Designing a minibinder against a bacterial methyltransferase

The target is a bacterial S-adenosyl-L-methionine-dependent methyltransferase.

Target sequence: MRIFIAVRHRFAEDALAAAVERGVRQVVVLGAGLDTWAYRTTLRDRLRIFEVDHPATQAWKRQCLADAAIALPSSLTFAPVDFERHTLAGGLAAAGFNRAEQTFFTWLGVVPYLTEEAVWSTLGFIASLPNGAHVVFDYSDPPASLSPEMRAAHEKRAAHVAALGEGWRIYFTTEELHGKLIALGFSEVEDLGPPQIAARYFPNRSVSLPEKGGHILRATTSA

Starting binder sequence: RRRRRRRMRRLLDILLEEAGDDIDRMYEALYFVMALAPGQNGREPDMDDVYDVFRELEEVEEVFPDDDPDMVEEFKRIAQRYLDRVDDLL

Folding the sequences together gives this model.
Amino acid sequence: MRIFIAVRHRFAEDALAAAVERGVRQVVVLGAGLDTWAYRTTLRDRLRIFEVDHPATQAWKRQCLADAAIALPSSLTFAPVDFERHTLAGGLAAAGFNRAEQTFFTWLGVVPYLTEEAVWSTLGFIASLPNGAHVVFDYSDPPASLSPEMRAAHEKRAAHVAALGEGWRIYFTTEELHGKLIALGFSEVEDLGPPQIAARYFPNRSVSLPEKGGHILRATTSA
Amino acid sequence: RRRRRRRMRRLLDILLEEAGDDIDRMYEALYFVMALAPGQNGREPDMDDVYDVFRELEEVEEVFPDDDPDMVEEFKRIAQRYLDRVDDLL
């Protein structure tokens, strides 16, 4: 269901606002793409914001923003990272990221396209921050766990996206993912699958969502 | 005002063209433009409005084959109608 695409952003932005109320002042948008949050948030003057993406994508985004007369906020730093050549830690350090600051990471629409190794490496870096971190990301239930109708629809979409050169690579069961997060040092996990999304965001509607599908997850370290 | 509408329409066109045939990216681009709607700087759209727009777009998606350029034009029309409604409220 397409509404998940909007819900994952709303979930992340609500969780981020709550974290800022508790003292978070550093934010990293991993794989930012065309995300507009940094350019529209009312919190930006209270934050140091880093957008991480491939240099080519960032160059293109800056042109799009300029063409639309959208200003870059002074709180925003672009952290160009070509993951074939550079590490996340290195790219953030070069951009002035402070590892001692409690940091909120958003990572939306990215994880399904990564290798498992890249997912664990990135989460390991986040978990290594000494004064605590939050991460919000989305993931998908395995296709085998979907209803036959939903699996067929997913396979059609996945094949279409793969033909565009951005094929989905990884899926998780909730049990597997939560176990790995705990092992990496995340002590608090909130995970919304389709039933929880309907209950949270559409309590006054008759919304028909499948039991399995997209998940939006928030995890924090206890440090 | 008229310049702001032209900028939002231009951004919508740019983002939908970048999405190409990737339907998920089209919906995401529409959300990003809706979130930048005039007079809503730094505020997220009403999720009930987003739901209604997305449901209308899903009905359009059901009628057209994937990658049909007429579907993209319908997405733009529906998105522009939402943006015009929000602008009138401000």

Every structure and outcome described here comes from computer prediction rather than measurement.

What does Glu58Lys, in the binder's third helix, do to the starting design?

Result: The variant ranks about level with the starting design, which remains the parent, the best design so far. Glu58 lies against target Arg2 and hydrogen bonds to its backbone, whereas lysine rests on target Met1. That hydrogen bond seems dispensable.

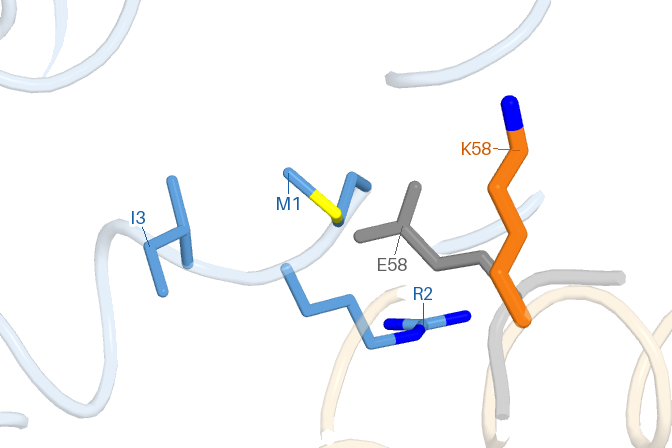
Glu58Lys is shown near target Met1, Arg2 and Ile3, with the old side chain gray, the new one orange and target residues blue. Here and below, any dashes link polar atoms that lie close in one sampled model; the text counts only contacts that most of the models share.

How does the binder fare with Ile23Thr/Met47Asp/Tyr51Trp, spanning its second and third helices?

Result: It ranks far lower than the parent. Met47 fits against target Ala6, Val7, Arg10 and Phe202, and aspartate trades all that packing for a salt bridge to Arg10. Trp51 reaches target Ala6 and Val7 but leaves Arg205 and Val207, while Thr23 adds a hydrogen bond to target Arg2. A charge on a largely hydrophobic patch is a plausible cause, though no replacement is tested alone.

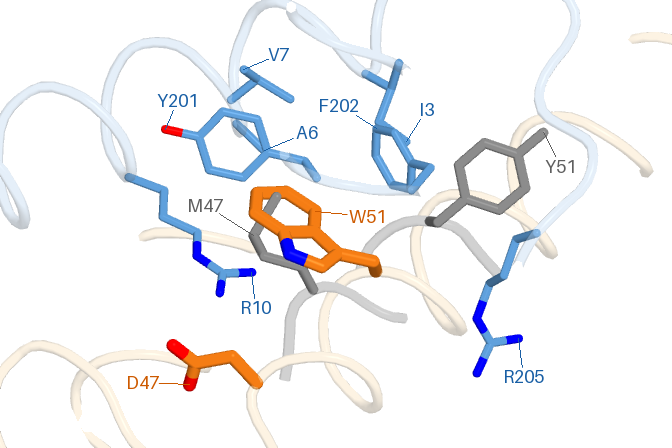
Tyr51Trp and Met47Asp appear with target residues including Ile3, Val7, Arg10 and Phe202.

What happens when Asp24Asn/Glu44Ala/Asp48Gly removes acidic groups from the second helix, the following loop and the third helix?

Result: The combination is predicted to be harmless, and the parent stays. Salt bridges to target Arg2, Arg157, Arg10 and Arg205 disappear from these positions. Asn24 still hydrogen bonds to target Arg2, and Gly48 keeps a backbone hydrogen bond to target Arg205, which may be why the charges can be spared.

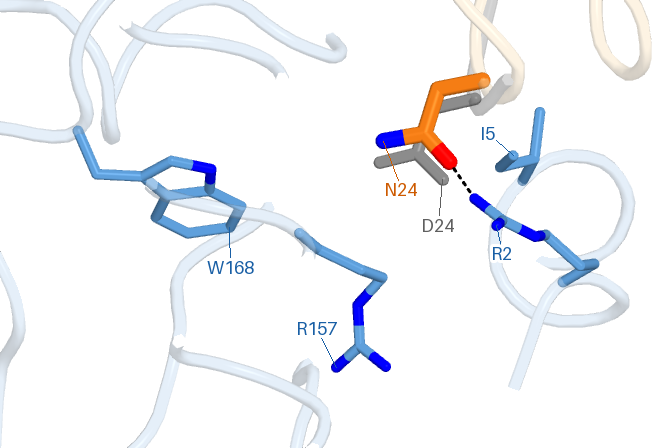
Asp24Asn is shown among target Arg2, Ile5, Arg157 and Trp168.

What is the effect of Leu11Glu/Ile14Val/Phe54Leu, in the first and third helices?

Result: This variant ranks lower and is dropped. Leu11 lies against target Ala68 and Ile70, whereas glutamate meets target Cys64 and comes near the like charge of Asp67. The shorter Val14 loses its hold on target Cys64, and Leu54 touches target Ile5 and Ala6 where phenylalanine covers Arg2, Ile3 and Ala6. The whole binder shifts, perhaps because its nonpolar packing is disturbed on both helices.

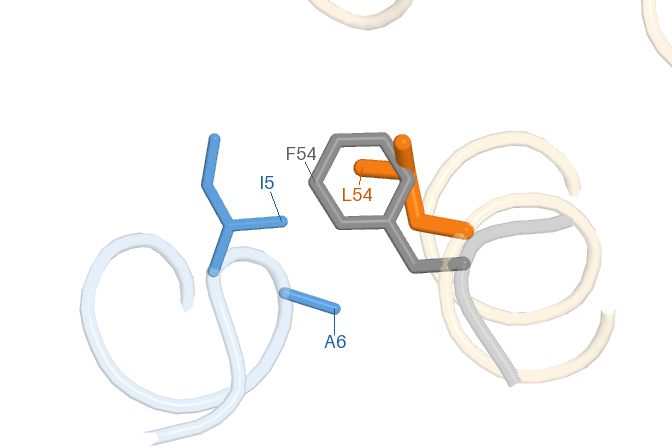
Phe54Leu is shown beside target Ile5 and Ala6, with the parent laid onto the variant's pose.

How does Glu58Asp, in the third helix, compare with the parent?

Result: The two rank about the same, so the parent is kept. The shorter aspartate only grazes target Met1 and Arg2 and loses the hydrogen bond to the Arg2 backbone. Together with the lysine variant, this suggests that binder position 58 contributes little.

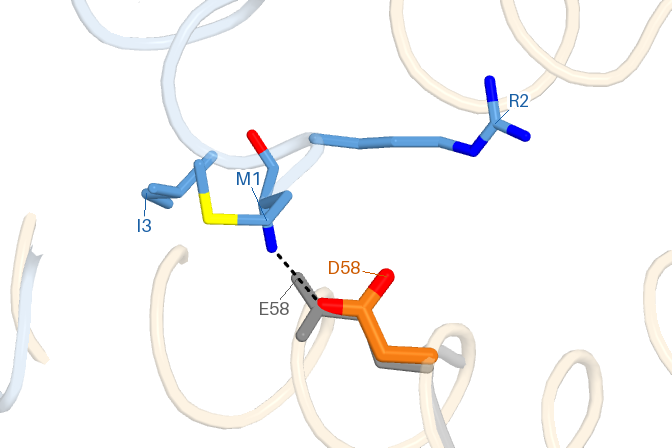
Glu58Asp appears next to target Met1, Arg2 and Ile3.

What follows from Phe32Gln/Pro45Val/Phe54Tyr, in the second helix, the next loop and the third helix?

Result: The variant ranks higher and becomes the parent, carrying all three replacements forward. Phe32 rests on target His9, Leu34, Asp35 and Thr36. Glutamine keeps most of that packing and adds hydrogen bonds to target His9, Thr36 and Arg40, including the Thr36 backbone. Val45, like proline, only brushes target Arg10, and Tyr54 keeps the contacts of phenylalanine. An amide can both donate and accept hydrogen bonds, which probably suits this polar patch, but the gain cannot be assigned to one replacement.

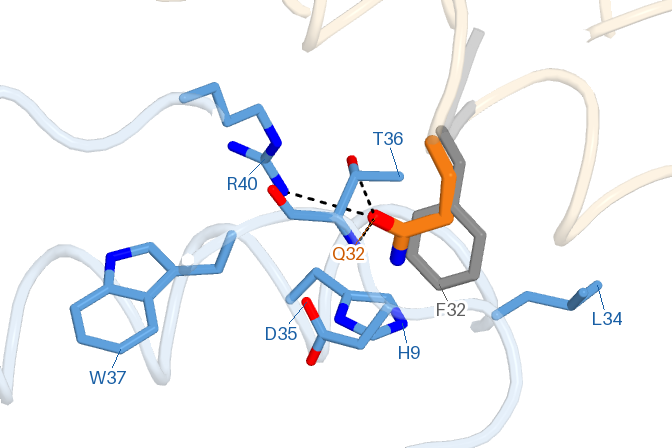
Phe32Gln is shown with target His9, Leu34, Asp35, Thr36, Trp37 and Arg40.

What does reversing a loop charge with Glu44Arg do?

Result: The ranking hardly moves, and the parent stays. Glu44 forms a salt bridge with target Arg10 while sitting near the like charge of Asp14. Arginine pairs with target Asp14 and faces the like charge of Arg10 instead. Attraction and repulsion seem simply to change places.

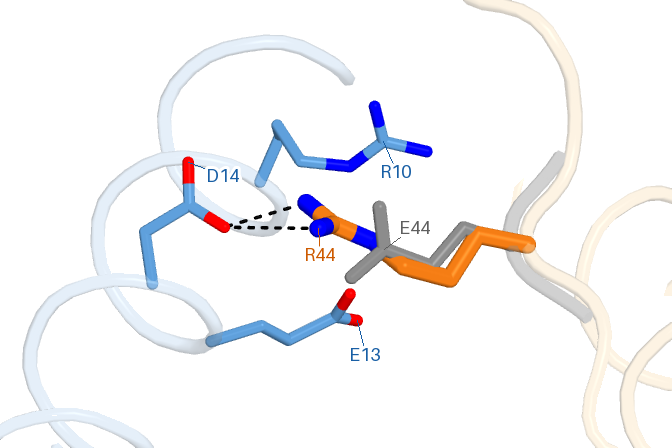
Glu44Arg is shown by target Arg10, Glu13 and Asp14.

How does the binder respond to Ile14Leu in its first helix?

Result: The replacement is predicted to be helpful, and this variant becomes the parent. Both side chains lie against target Cys64, so the local contacts do not explain the gain. Farther away, binder Gln40 now settles against target Arg40 and hydrogen bonds to the backbones of target Tyr39 and Arg40. Leucine generally suits a helix better than isoleucine and may subtly alter how the binder sits.

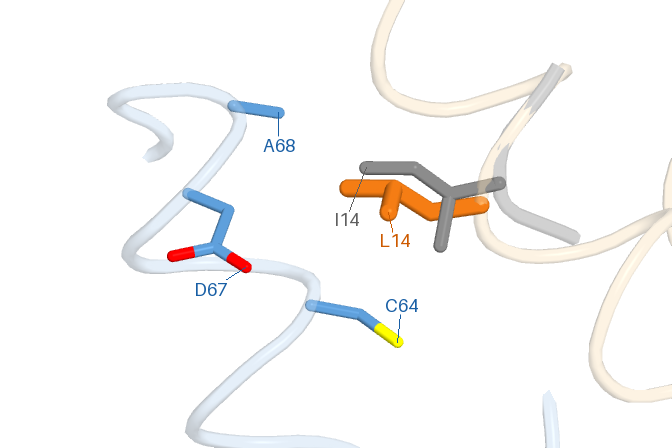
Ile14Leu appears with target Cys64, Asp67 and Ala68.

What comes of Leu15Phe, one position along the same helix?

Result: It is predicted to be harmless but is not carried forward. Leu15 touches target Trp60 and Cys64, and the larger ring also reaches target Leu34 and Thr36. Covering more of the target does not by itself raise the ranking.

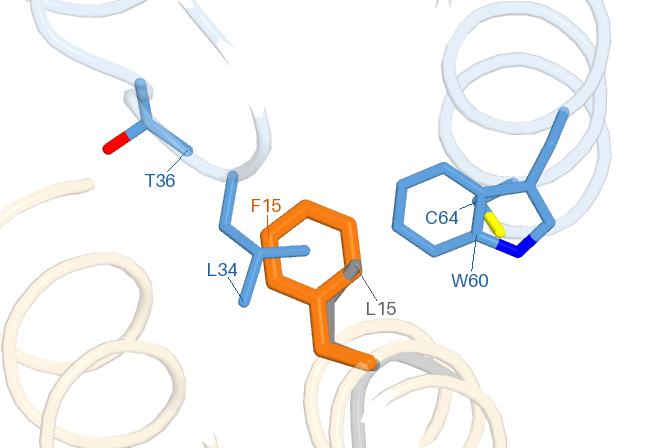
Leu15Phe is shown among target Leu34, Thr36, Trp60 and Cys64.

Where does Glu18Gly/Arg25Leu/Val53Ala, with a replacement in each of these three helices, rank?

Result: It ranks alongside the parent, which is retained. Gly18 gives up the glutamate's hydrogen bond and packing with target Trp60, while Leu25 settles onto target Leu34, which arginine only skims. Binder position 53 has no lasting contact either way. The loss and gain may cancel, or each may be minor.

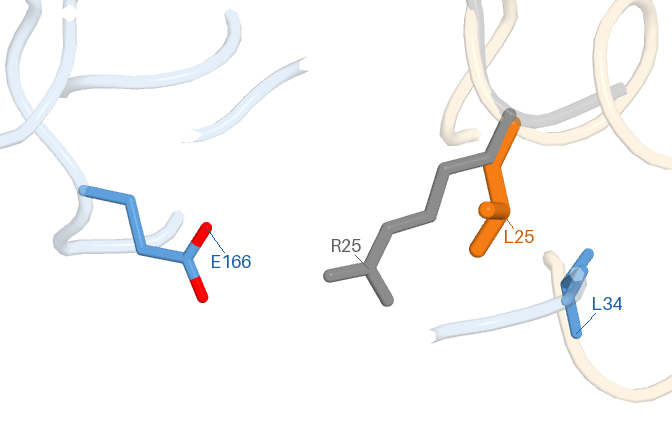
Arg25Leu is shown near target Leu34 and Glu166.

What does Arg55Ala, in the third helix, do?

Result: The ranking is essentially unchanged, as is the choice of parent. Neither arginine nor alanine makes a consistent contact with the target, so trimming this side chain probably takes nothing from the interface.

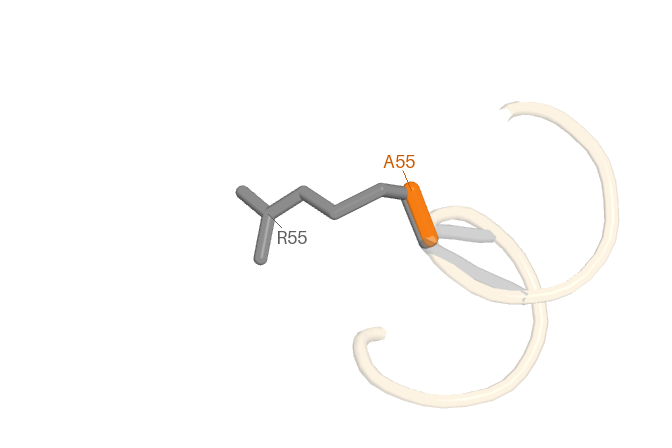
Arg55Ala is shown with no target residue close enough to be drawn.

What happens with Leu14Gly/Asp22Tyr/Asp24His, in the first helix, the adjoining loop and the second helix?

Result: The combination is predicted to be very harmful. In the parent, Leu14 meets target Cys64, Asp22 lies on target Leu164, and Asp24 forms salt bridges with target Arg2 and Arg157. The variant cannot be placed reliably on the target, so its contacts are unknown. Glycine may loosen the helix and the rings may fit poorly. Lost charge at binder position 24 is a less likely explanation, since the earlier variant containing Asn24 holds its rank.

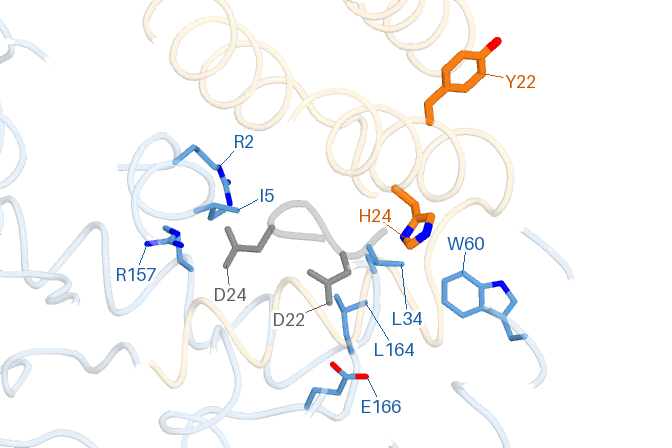
Asp24His and Asp22Tyr are shown near target Arg2, Arg157, Leu164 and Glu166, with the variant laid onto the parent's pose.

How does Leu15Val/Gln40Trp/Met47Glu, spread over the first three helices, fare?

Result: It ranks far below the parent. Val15 exchanges target Cys64 for Leu34, and Trp40 loses the glutamine's hydrogen bonds to target Tyr39 and Arg40. Glu47 forms a salt bridge with target Arg10 and touches Tyr201 and Phe202, but leaves Ala6 and Val7. This echoes the variant containing Asp47 and suggests that an acid is a poor substitute for methionine here, although both variants carry other replacements.

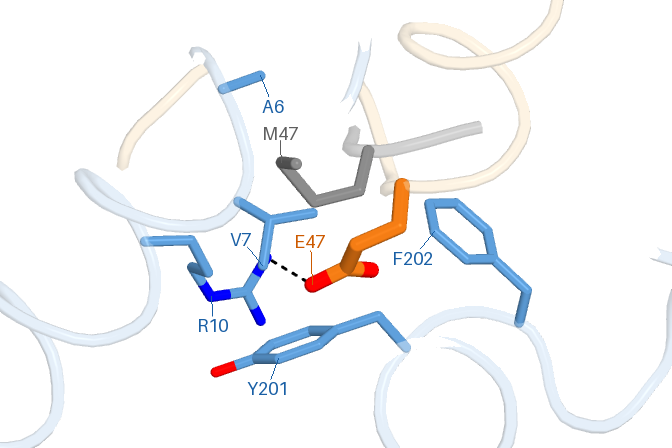
Met47Glu appears with target Ala6, Val7, Arg10, Tyr201 and Phe202.

What is the effect of Glu44Gln in the loop before the third helix?

Result: The replacement is predicted to be harmless, and the parent stands. Glutamine stays against target Arg10 and exchanges the salt bridge for hydrogen bonds to target Arg10 and Asp14. Acidic, basic and neutral side chains all appear acceptable beside this patch of mixed charge.

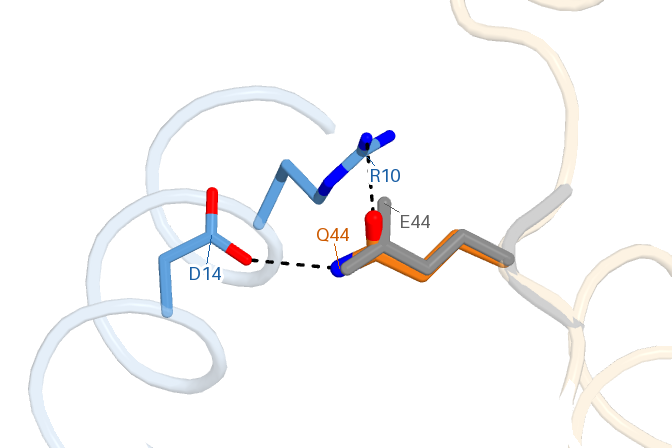
Glu44Gln is shown with target Arg10 and Asp14.

How does Asp48Ser, in the third helix, compare?

Result: This variant ranks about even with the parent and is not adopted. Serine loses the aspartate's salt bridge and packing with target Arg205, but hydrogen bonds to it through both side chain and backbone. The backbone bond also survives with glycine, so it may matter more than the charge.

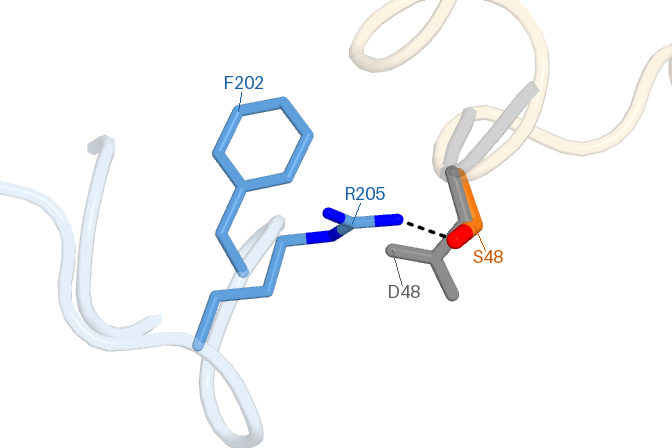
Asp48Ser is shown beside target Phe202 and Arg205.

What does Asp22Glu do in the loop between the first two helices?

Result: It ranks far lower than the parent. Asp22 rests on target Leu164 despite the nearby like charge of Glu166, whereas glutamate finds no stable contact. Elsewhere, binder Leu15 leaves target Cys64, binder Glu18 loses its hydrogen bond to target Trp60, and binder Leu36 leaves target Tyr39. Since the charge is unchanged, side chain length or loop shape probably matters, with effects reaching the neighboring helices.

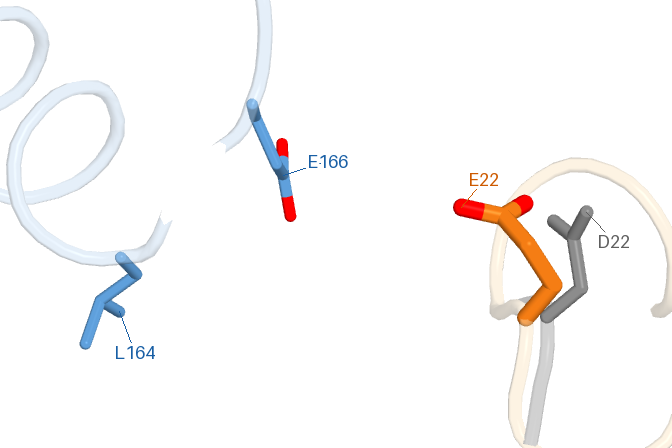
Asp22Glu appears near target Leu164 and Glu166.

What comes of Tyr27Glu in the second helix?

Result: The replacement is predicted to be very harmful, and the parent is kept. Tyr27 lies against target Arg2. Glutamate keeps that contact, adds a salt bridge to it and touches target Ile5. However, binder Leu15 leaves target Cys64, binder Met47 leaves target Ala6, and binder Gln40 loses its backbone hydrogen bond with target Arg40. The ring may help seat the binder in a way that a charge pair cannot.

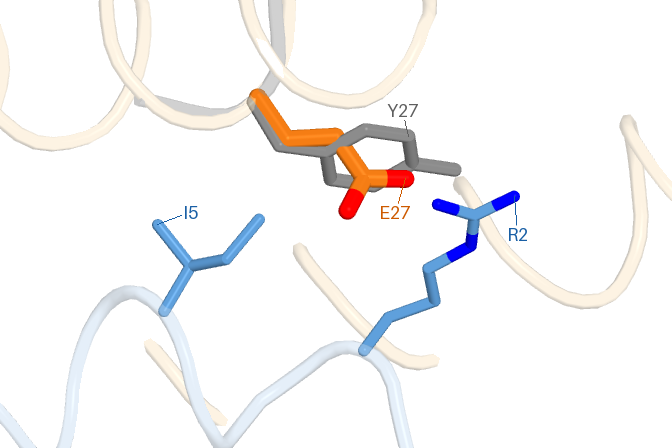
Tyr27Glu is shown with target Arg2 and Ile5.

The best design overall carries Ile14Leu/Phe32Gln/Pro45Val/Phe54Tyr. It ranks far higher than the starting design, and its interface is predicted with confidence.

Final binder sequence: RRRRRRRMRRLLDLLLEEAGDDIDRMYEALYQVMALAPGQNGREVDMDDVYDVYRELEEVEEVFPDDDPDMVEEFKRIAQRYLDRVDDLL

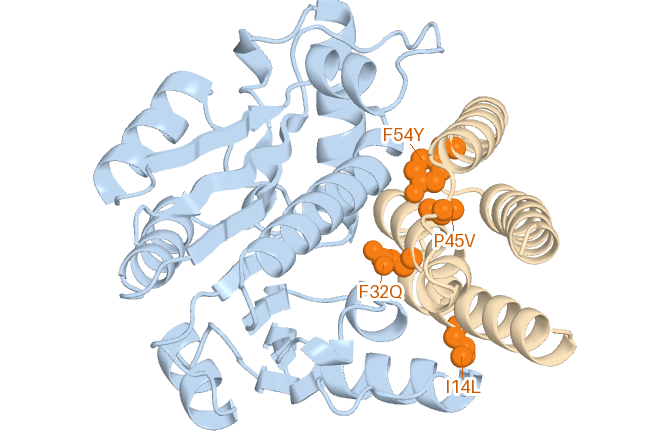
The whole final complex is shown with the target pale blue, the binder pale orange and the side chains that differ from the start as orange spheres.

For this target, the predictions favor nonpolar packing combined with well placed hydrogen bonds. Single replacements give the clearest guidance: leucine over isoleucine at binder position 14 against target Cys64, aspartate over glutamate at 22 against target Leu164, and tyrosine over glutamate at 27 against target Arg2. Combined replacements suggest, less firmly, glutamines at binder positions 32 and 40 to hydrogen bond around target His9, Thr36, Tyr39 and Arg40. They also point to leucine at binder position 11, methionine at 47 on target Ala6, Val7 and Phe202, tyrosine at 51 and an aromatic ring at 54.

Binder positions 44, 48, 55 and 58 tolerate the replacements tried, and 15 accepts phenylalanine as well as leucine. The predictions disfavor acids in place of the packing side chains at binder positions 11, 27 and 47, even where a new salt bridge forms, and they disfavor lengthening the binder's Asp22.